The starting design was a 121-residue nanobody that sat against helices and an adjoining loop of ClpS, a protein of the Clp protease system, from the Bacteroidota/Chlorobiota group.

Target sequence: MTQANKPASTEETLELEDVETSASEPWRVILYNDEDHTFEEVIAQLIKAIQCTREKASQLTFEVHHHGSAVVYEGEFDKALRVKAILEEIDLITEIKG

Starting design: EVQLVESGGGLVQPGGSLTLSCAASGFTSTPYLMAWYRQAPGKKRELVAGIFIDGITYYADSVKGRFTISRDNAKNSVYLQMNSLRAEDTAVYYCAAPLDSDMWGADFPYWGQGTLVTVSS

Co-folded model of the target and the binder:
């Protein structure tokens, strides 16, 4: 089912065995704050990466500013990889967690 | 010199309403983001609400649906309408703003002196 999509940690099958119960088990993309970007740069990249409204992107950007990090995407692994890649096009710091 | 001056605090009964104001002066341009924080006795300062220059808002979960933040860019002022007040809303409320730049990672360097809100019967 979704076991074919274990690209992030292929040698750690035991840590991923619990994911086999649901194809929709959410993978999370976490965005971390930094001091190298403006609010507008991050907002624009979030819109590009997760195809959200400017309102949502602004709110996520402020959440990351205030808390140091935030989950900006929850969903399927293939999309999480694309979101991470797009965010990192401008050197944002991200992480995927299962 | 940058100054933020809060006003509008006072004593109010539970369920009551209060409007806080923050007047900003000394900025070279309209602040990109302004926020309200609060600090209750013996507790850490916490975010209440924020508002971007374009009017987009953010609220802490504890105040959603009860508090409304707004801004008047012509006056460089930010307002916090507080409705359905509860005892746990008792705190000193602070207005805060980032540097003139819109840099995402910078801490808020500008804070007002605070205005006390007391909610008690």
């Amino acid at each position: 089912m979704t076991q074919a999509n274990k690209p992030a940690s292929t040698e750690e099958t035991l840590e991923l065995e619990d994911v086999e119960t649901s194809a929709s088990e959410p993978w999370r993309v976490i965005l971390y704050n930094d001091e190298d970007h403006t609010f507008e740069e991050v907002i624009a990249q979030l819109i590009k990466a997760i195809q959200c409204t400017r309102e949502k992107a602004s709110q996520l950007t402020f959440e990351v500013h205030h808390h140091g990090s935030a989950v900006v995407y929850e969903g399927e692994f293939d999309k999480a990889l694309r979101v991470k890649a797009i965010l990192e096009e401008i050197d944002l710091i991200t992480e995927i967690k299962g | 010199e940058v100054q933020l001056v809060e006003s509008g605090g006072g004593l109010v009964q539970p369920g009551g309403s209060l409007t806080l104001s923050c007047a900003a002066s000394g900025f070279t341009s309209t602040p990109y983001l302004m926020a309200w924080y609060r600090q209750a006795p013996g507790k850490k300062r916490e975010l209440v609400a924020g508002i971007f220059i374009d009017g987009i808002t953010y609220y802490a979960d504890s105040v959603k649906g009860r508090f409304t933040i707004s801004r008047d860019n012509a006056k460089n002022s930010v307002y916090l309408q507080m409705n359905s007040l509860r005892a746990e809303d008792t705190a000193v409320y602070y207005c805060a703003a980032p540097l003139d730049s819109d840099m995402w990672g910078a801490d808020f360097p500008y804070w007002g002196q605070g205005t006390l809100v007391t909610v008690s019967s």

All structures and binding effects described here were computed, not measured in a laboratory. Numbering runs sequentially along each chain and follows no antibody scheme.

The binder's CDR1 and CDR2 loops gathered around target F39 and F62, while its framework reached target H66. From CDR3, W104 lodged among many target residues, including L31, V42, V64 and L92. Each round mutated the parent, the best design so far, and mutations were carried forward only if predicted binding improved.

## Round 1

The binder received F52→Y in CDR2 and M103→T in CDR3. F52 had rested on target F39, S58 and F62, and M103 on target D36, H37 and T38. The verdict was improved predicted binding, and this design became the parent. Y52 kept the ring contacts, added target I43 and hydrogen-bonded to the backbone of target S58, whereas T103 only grazed the surface. The new hydroxyl plausibly helped, although the two mutations were not separated.

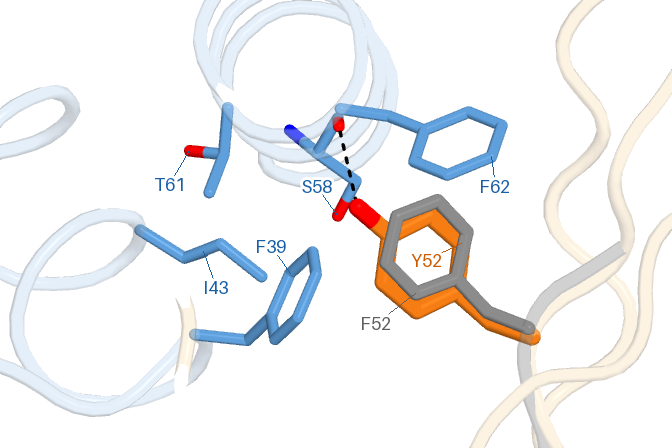
F52→Y near target F39, I43, S58 and F62, with the old side chain gray, the new one orange and target residues blue. Only one of the repeated predictions is pictured each time, with dashes for its possible hydrogen bonds; the text counts only contacts that most of the models share.

## Round 2

Y52→F removed the hydroxyl bonded to target S58, and G105→R replaced a CDR3 glycine whose backbone bonded to that of target D34. The model suggested greatly hindered recognition. R105 formed a salt bridge with target E35, but both earlier bonds disappeared, and the charge pair apparently could not compensate.

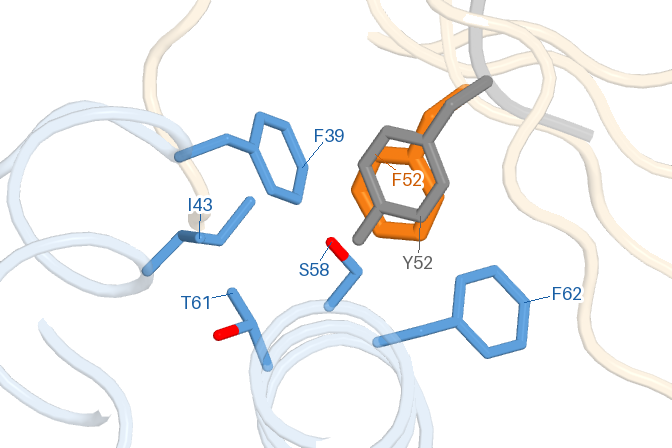
Y52→F beside target F39, I43, S58 and F62.

## Round 3

Y32→D and L33→I altered CDR1, where Y32 had contacted target F39 and E40, and L33 target F39 and F62. Predicted affinity fell sharply relative to the parent. I33 kept both partners, but D32 had no stable contact. Losing the ring and its hydrogen bond to target E40, while bringing an acid near that glutamate, probably contributed.

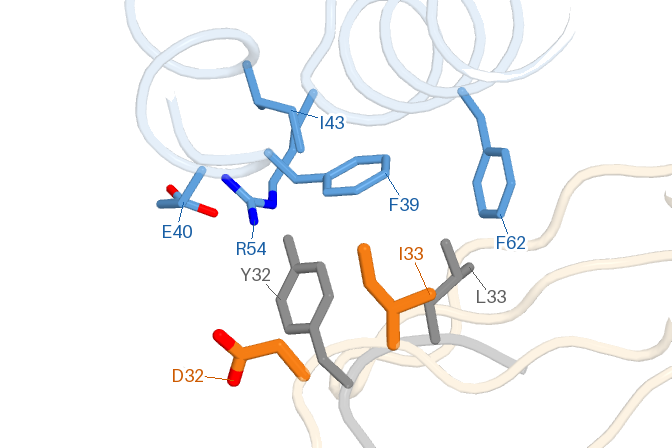
Y32→D and L33→I beside target F39, E40 and F62.

## Round 4

T57→N and G105→Y changed residues whose backbones bonded to target Q59 and D34, respectively. The computed verdict was much weaker binding. N57 preserved its bond, while Y105 traded the D34 bond for others to target N33 and H65. A bulky ring may have shifted a loop that fitted closely with glycine.

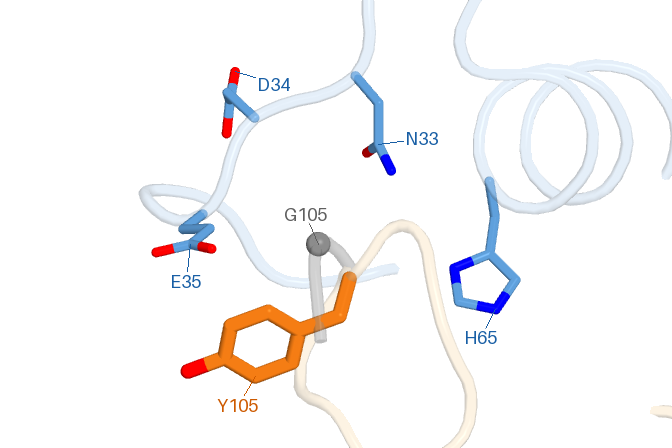
G105→Y beside target N33, D34, E35 and H65.

## Round 5

Y58→N and F108→V removed two binder rings, the first lying against target Q59, F62 and E63, the second against target F62 and H65. The model indicated severely impaired recognition. It could not place the binder with confidence, so lost aromatic cover of target F62 was only a possible explanation.

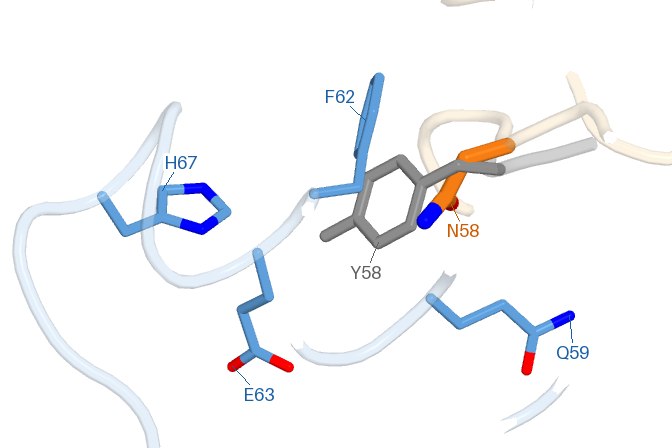
Y58→N with target Q59, F62, E63 and H67.

## Round 6

Y32→H replaced the tyrosine on target F39 and E40, and D54→W the aspartate paired with target R54. Modelled affinity dropped far below the parent's. H32 merely brushed target F39, and W54 lay against target E40. The loss of both a hydrogen bond and a salt bridge likely outweighed this new contact.

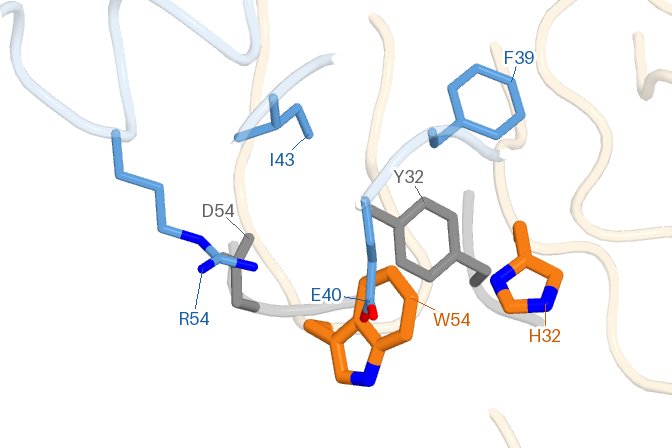
Y32→H and D54→W near target F39, E40 and R54.

## Round 7

Y52→F, removing the hydroxyl bonded to target S58, was combined with T103→K, at a residue that had scarcely reached target H37 and F39. The prediction was reduced binding. K103 bonded to the backbone of target D36, but F52 lost the S58 bond and contact with target I43, and binder W104 lost its bond to target T61. Either mutation could have been responsible.

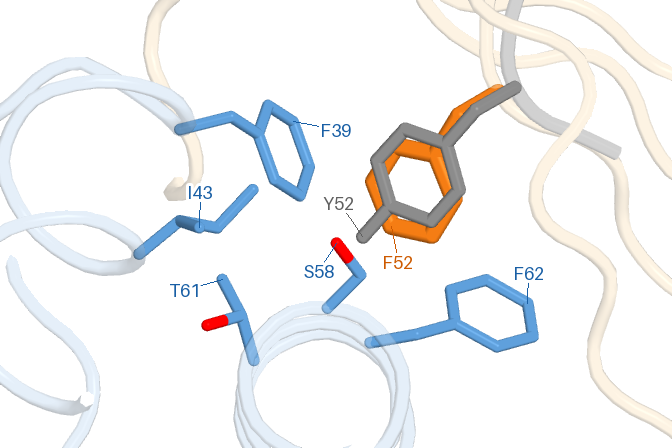
Y52→F among target F39, I43, S58, T61 and F62.

## Round 8

Y58→E replaced the ring over target Q59, F62 and E63, and G105→S the glycine bonded to target D34. Recognition was predicted to suffer greatly, and no reliable binding arrangement emerged. An acid near target E63 may have been repelled, and even serine may have crowded the CDR3 loop.

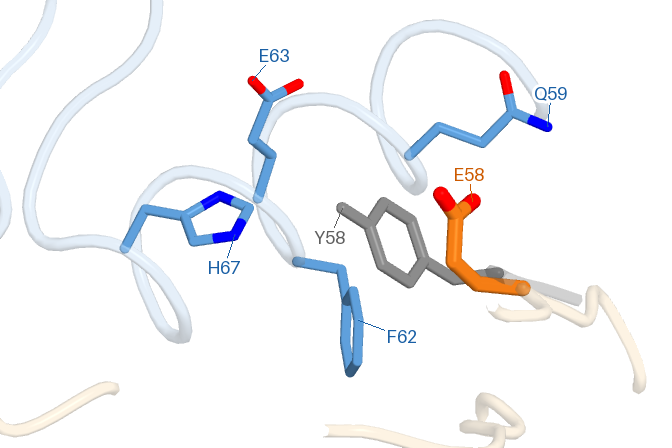
Y58→E with target Q59, F62, E63 and H67.

## Round 9

Y52→F again removed the group bonded to target S58, while D102→S changed a residue that, in the starting design, had touched target T38 and bonded to the backbone of target F39. Expected affinity decreased. F52 no longer contacted target F39, and S102 only skimmed target H37 and T38, suggesting a looser hold on this patch.

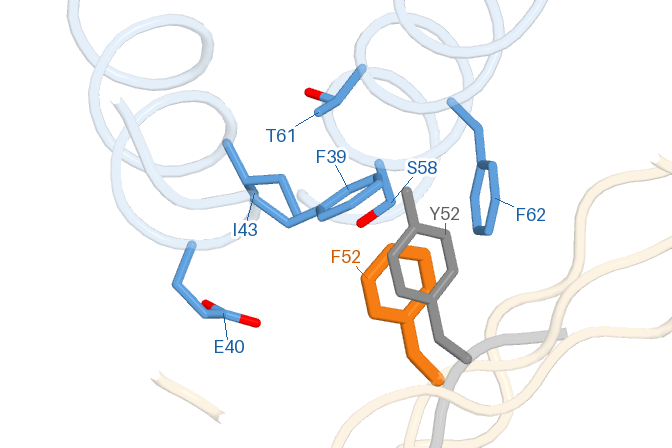
Y52→F near target F39, E40, I43, S58 and F62.

## Round 10

Y52→Q replaced the ring amid target F39, I43, S58 and F62, and G105→Y the glycine bonded to target D34. The verdict was a large loss of predicted binding. The binder's placement was uncertain, although a flexible, polar glutamine seemed a poor substitute in a largely hydrophobic site.

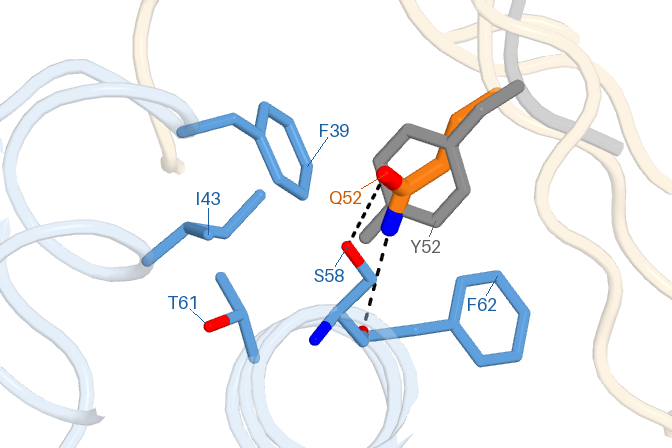
Y52→Q with target F39, I43, S58 and F62.

## Round 11

D54→E lengthened the acid paired with target R54, and I56→Y enlarged the side chain lying on target R54, E55 and S58. The model suggested much poorer recognition. E54 kept the salt bridge but approached target E40, while Y56 lost target S58 and binder Y52 lost target F39. Charge repulsion and added bulk may both have unsettled CDR2.

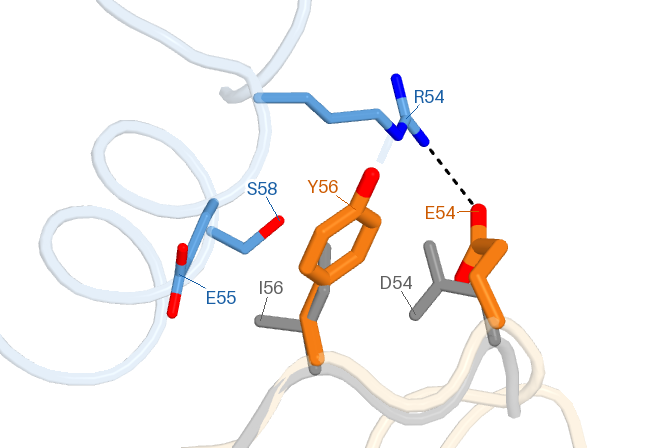
D54→E and I56→Y beside target R54, E55 and S58.

## Round 12

T57→A changed a residue that bonded to target Q59 through its backbone, and P98→R a CDR3 residue with no persistent target contact. Predicted affinity increased, and this design became the parent. A57 kept the bond, which needed no side chain. R98 and binder S101 now leaned on target F39, and binder Y52 gained a bond to the backbone of target F62, although binder F108 left target H65. Fuller enclosure of F39 was a plausible cause, but neither mutation was tested alone.

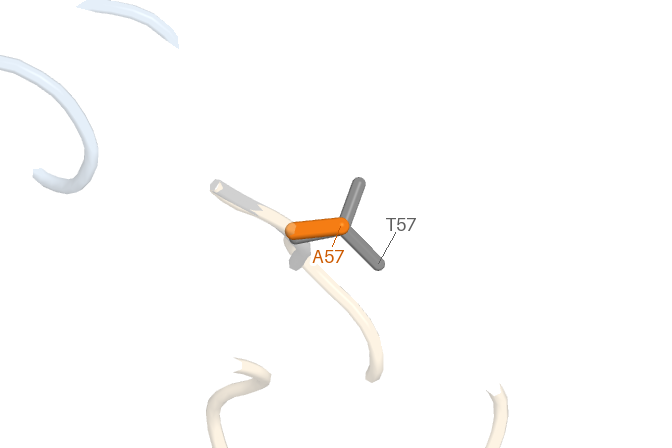
T57→A, with no target residue near enough to be drawn.

## Round 13

L33→F enlarged the residue spanning target F39 and F62, and G105→L the glycine bonded to target D34. Binding was computed to be greatly reduced. F33 retained only F62, and L105 touched target N33, D34 and E35 without the backbone bond. Both sites seemed to accommodate extra volume poorly.

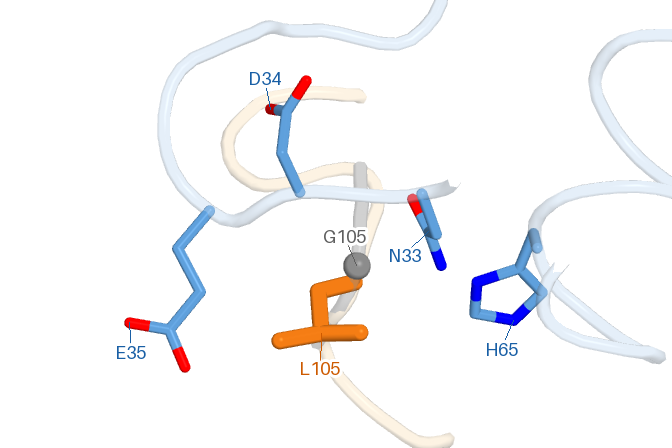
G105→L beside target N33, D34, E35 and H65.

## Round 14

Y52→F removed a hydroxyl now bonded to the backbones of target S58 and F62, and I56→M changed the residue on target R54, E55 and S58. The model pointed to strongly hindered recognition. F52 lost both bonds and target I43, and M56 lost target R54. Though chemically conservative, the pair probably weakened the grip of CDR2.

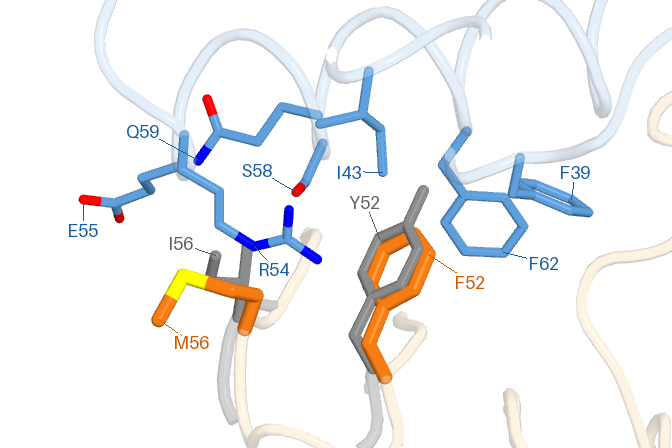
Y52→F and I56→M near target I43, R54, S58 and F62.

## Round 15

Y52→V shrank the residue amid target F39, I43, S58 and F62, and S101→Q enlarged one that touched target F39 and bonded to its backbone. Computed affinity declined steeply. No trustworthy complex was obtained, so contacts could not explain the result.

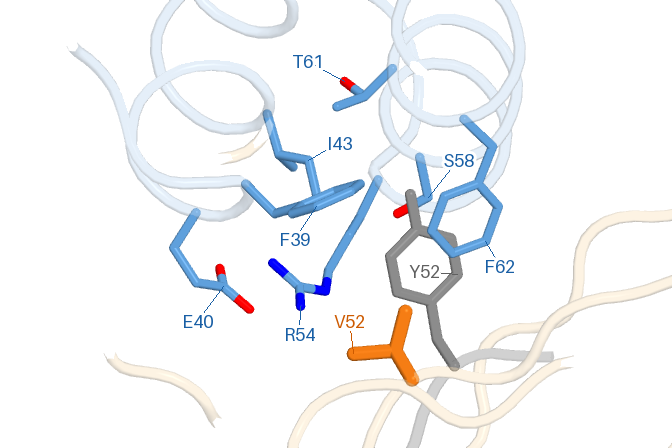
Y52→V with target F39, I43, S58 and F62.

## Round 16

L33→Y and Y52→K changed two binder residues that had each contacted target F39 and F62. The verdict was far weaker predicted binding. Y33 bonded to target H66, and K52 paired with target E40 but came close to the positive target R54. Neither touched F39, and the new polar contacts apparently did not make up for uncovering it.

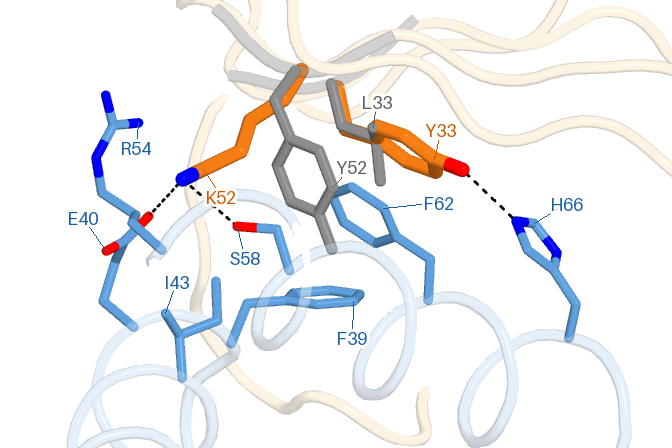
L33→Y and Y52→K near target F39, E40, R54, F62 and H66.

## Round 17

G105→H replaced the glycine bonded to target D34, and F108→S the ring on target F62. Modelled recognition deteriorated greatly. H105 rested on target E35 without the backbone bond, and S108 made no lasting contact, so CDR3 had probably lost two supports.

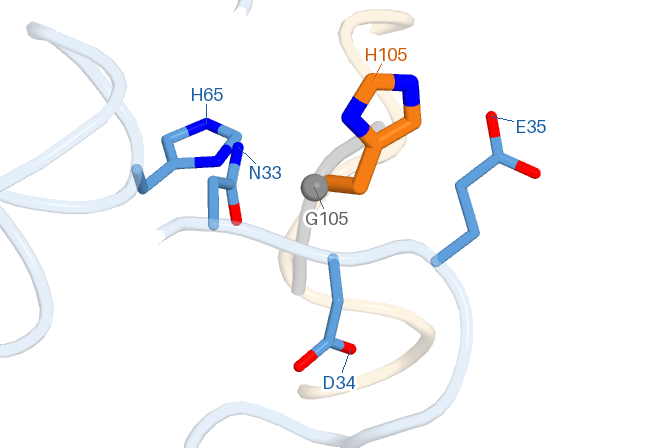
G105→H beside target N33, D34, E35 and H65.

## Round 18

L33→V shortened the side chain on target F39 and F62, and I56→V the one on target R54, E55 and S58. Predicted affinity was lower than the parent's. V33 lost target F39 and V56 lost target R54, suggesting that valine lacked the necessary reach.

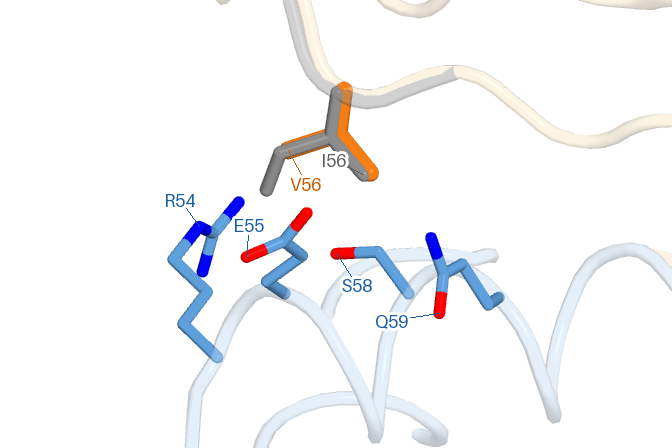
I56→V beside target R54, E55, S58 and Q59.

## The resulting design

The best design came from round 12 and carried F52→Y, T57→A, P98→R and M103→T. Its interface was modelled with confidence, and it was predicted to bind far better than the starting design.

Final design: EVQLVESGGGLVQPGGSLTLSCAASGFTSTPYLMAWYRQAPGKKRELVAGIYIDGIAYYADSVKGRFTISRDNAKNSVYLQMNSLRAEDTAVYYCAARLDSDTWGADFPYWGQGTLVTVSS

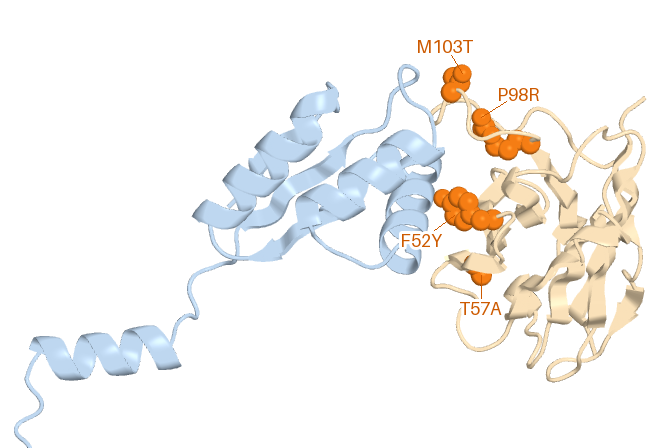
The final complex, with the target pale blue, the binder pale orange and side chains that differ from the start as orange spheres.

Because mutations always came in pairs, preferences at single positions remained inferences. The predictions favored a binder that enclosed target F39 and F62, using aromatic residues at 32, 58 and 108, a medium-sized aliphatic residue at 33, and a tyrosine at 52 that supplied both a ring and backbone-directed hydrogen bonds. R98, introduced alongside A57, extended this cover. Near target R54, they favored a short acid at binder position 54 and isoleucine at 56. In CDR3, W104 was never mutated but appeared to be the central anchor, with G105 holding the backbone against target D34.

The predictions argued against adding a side chain at binder position 105, removing the interface rings or the Y52 hydroxyl, resizing residues 33 and 56, and placing charges near like charges on the target.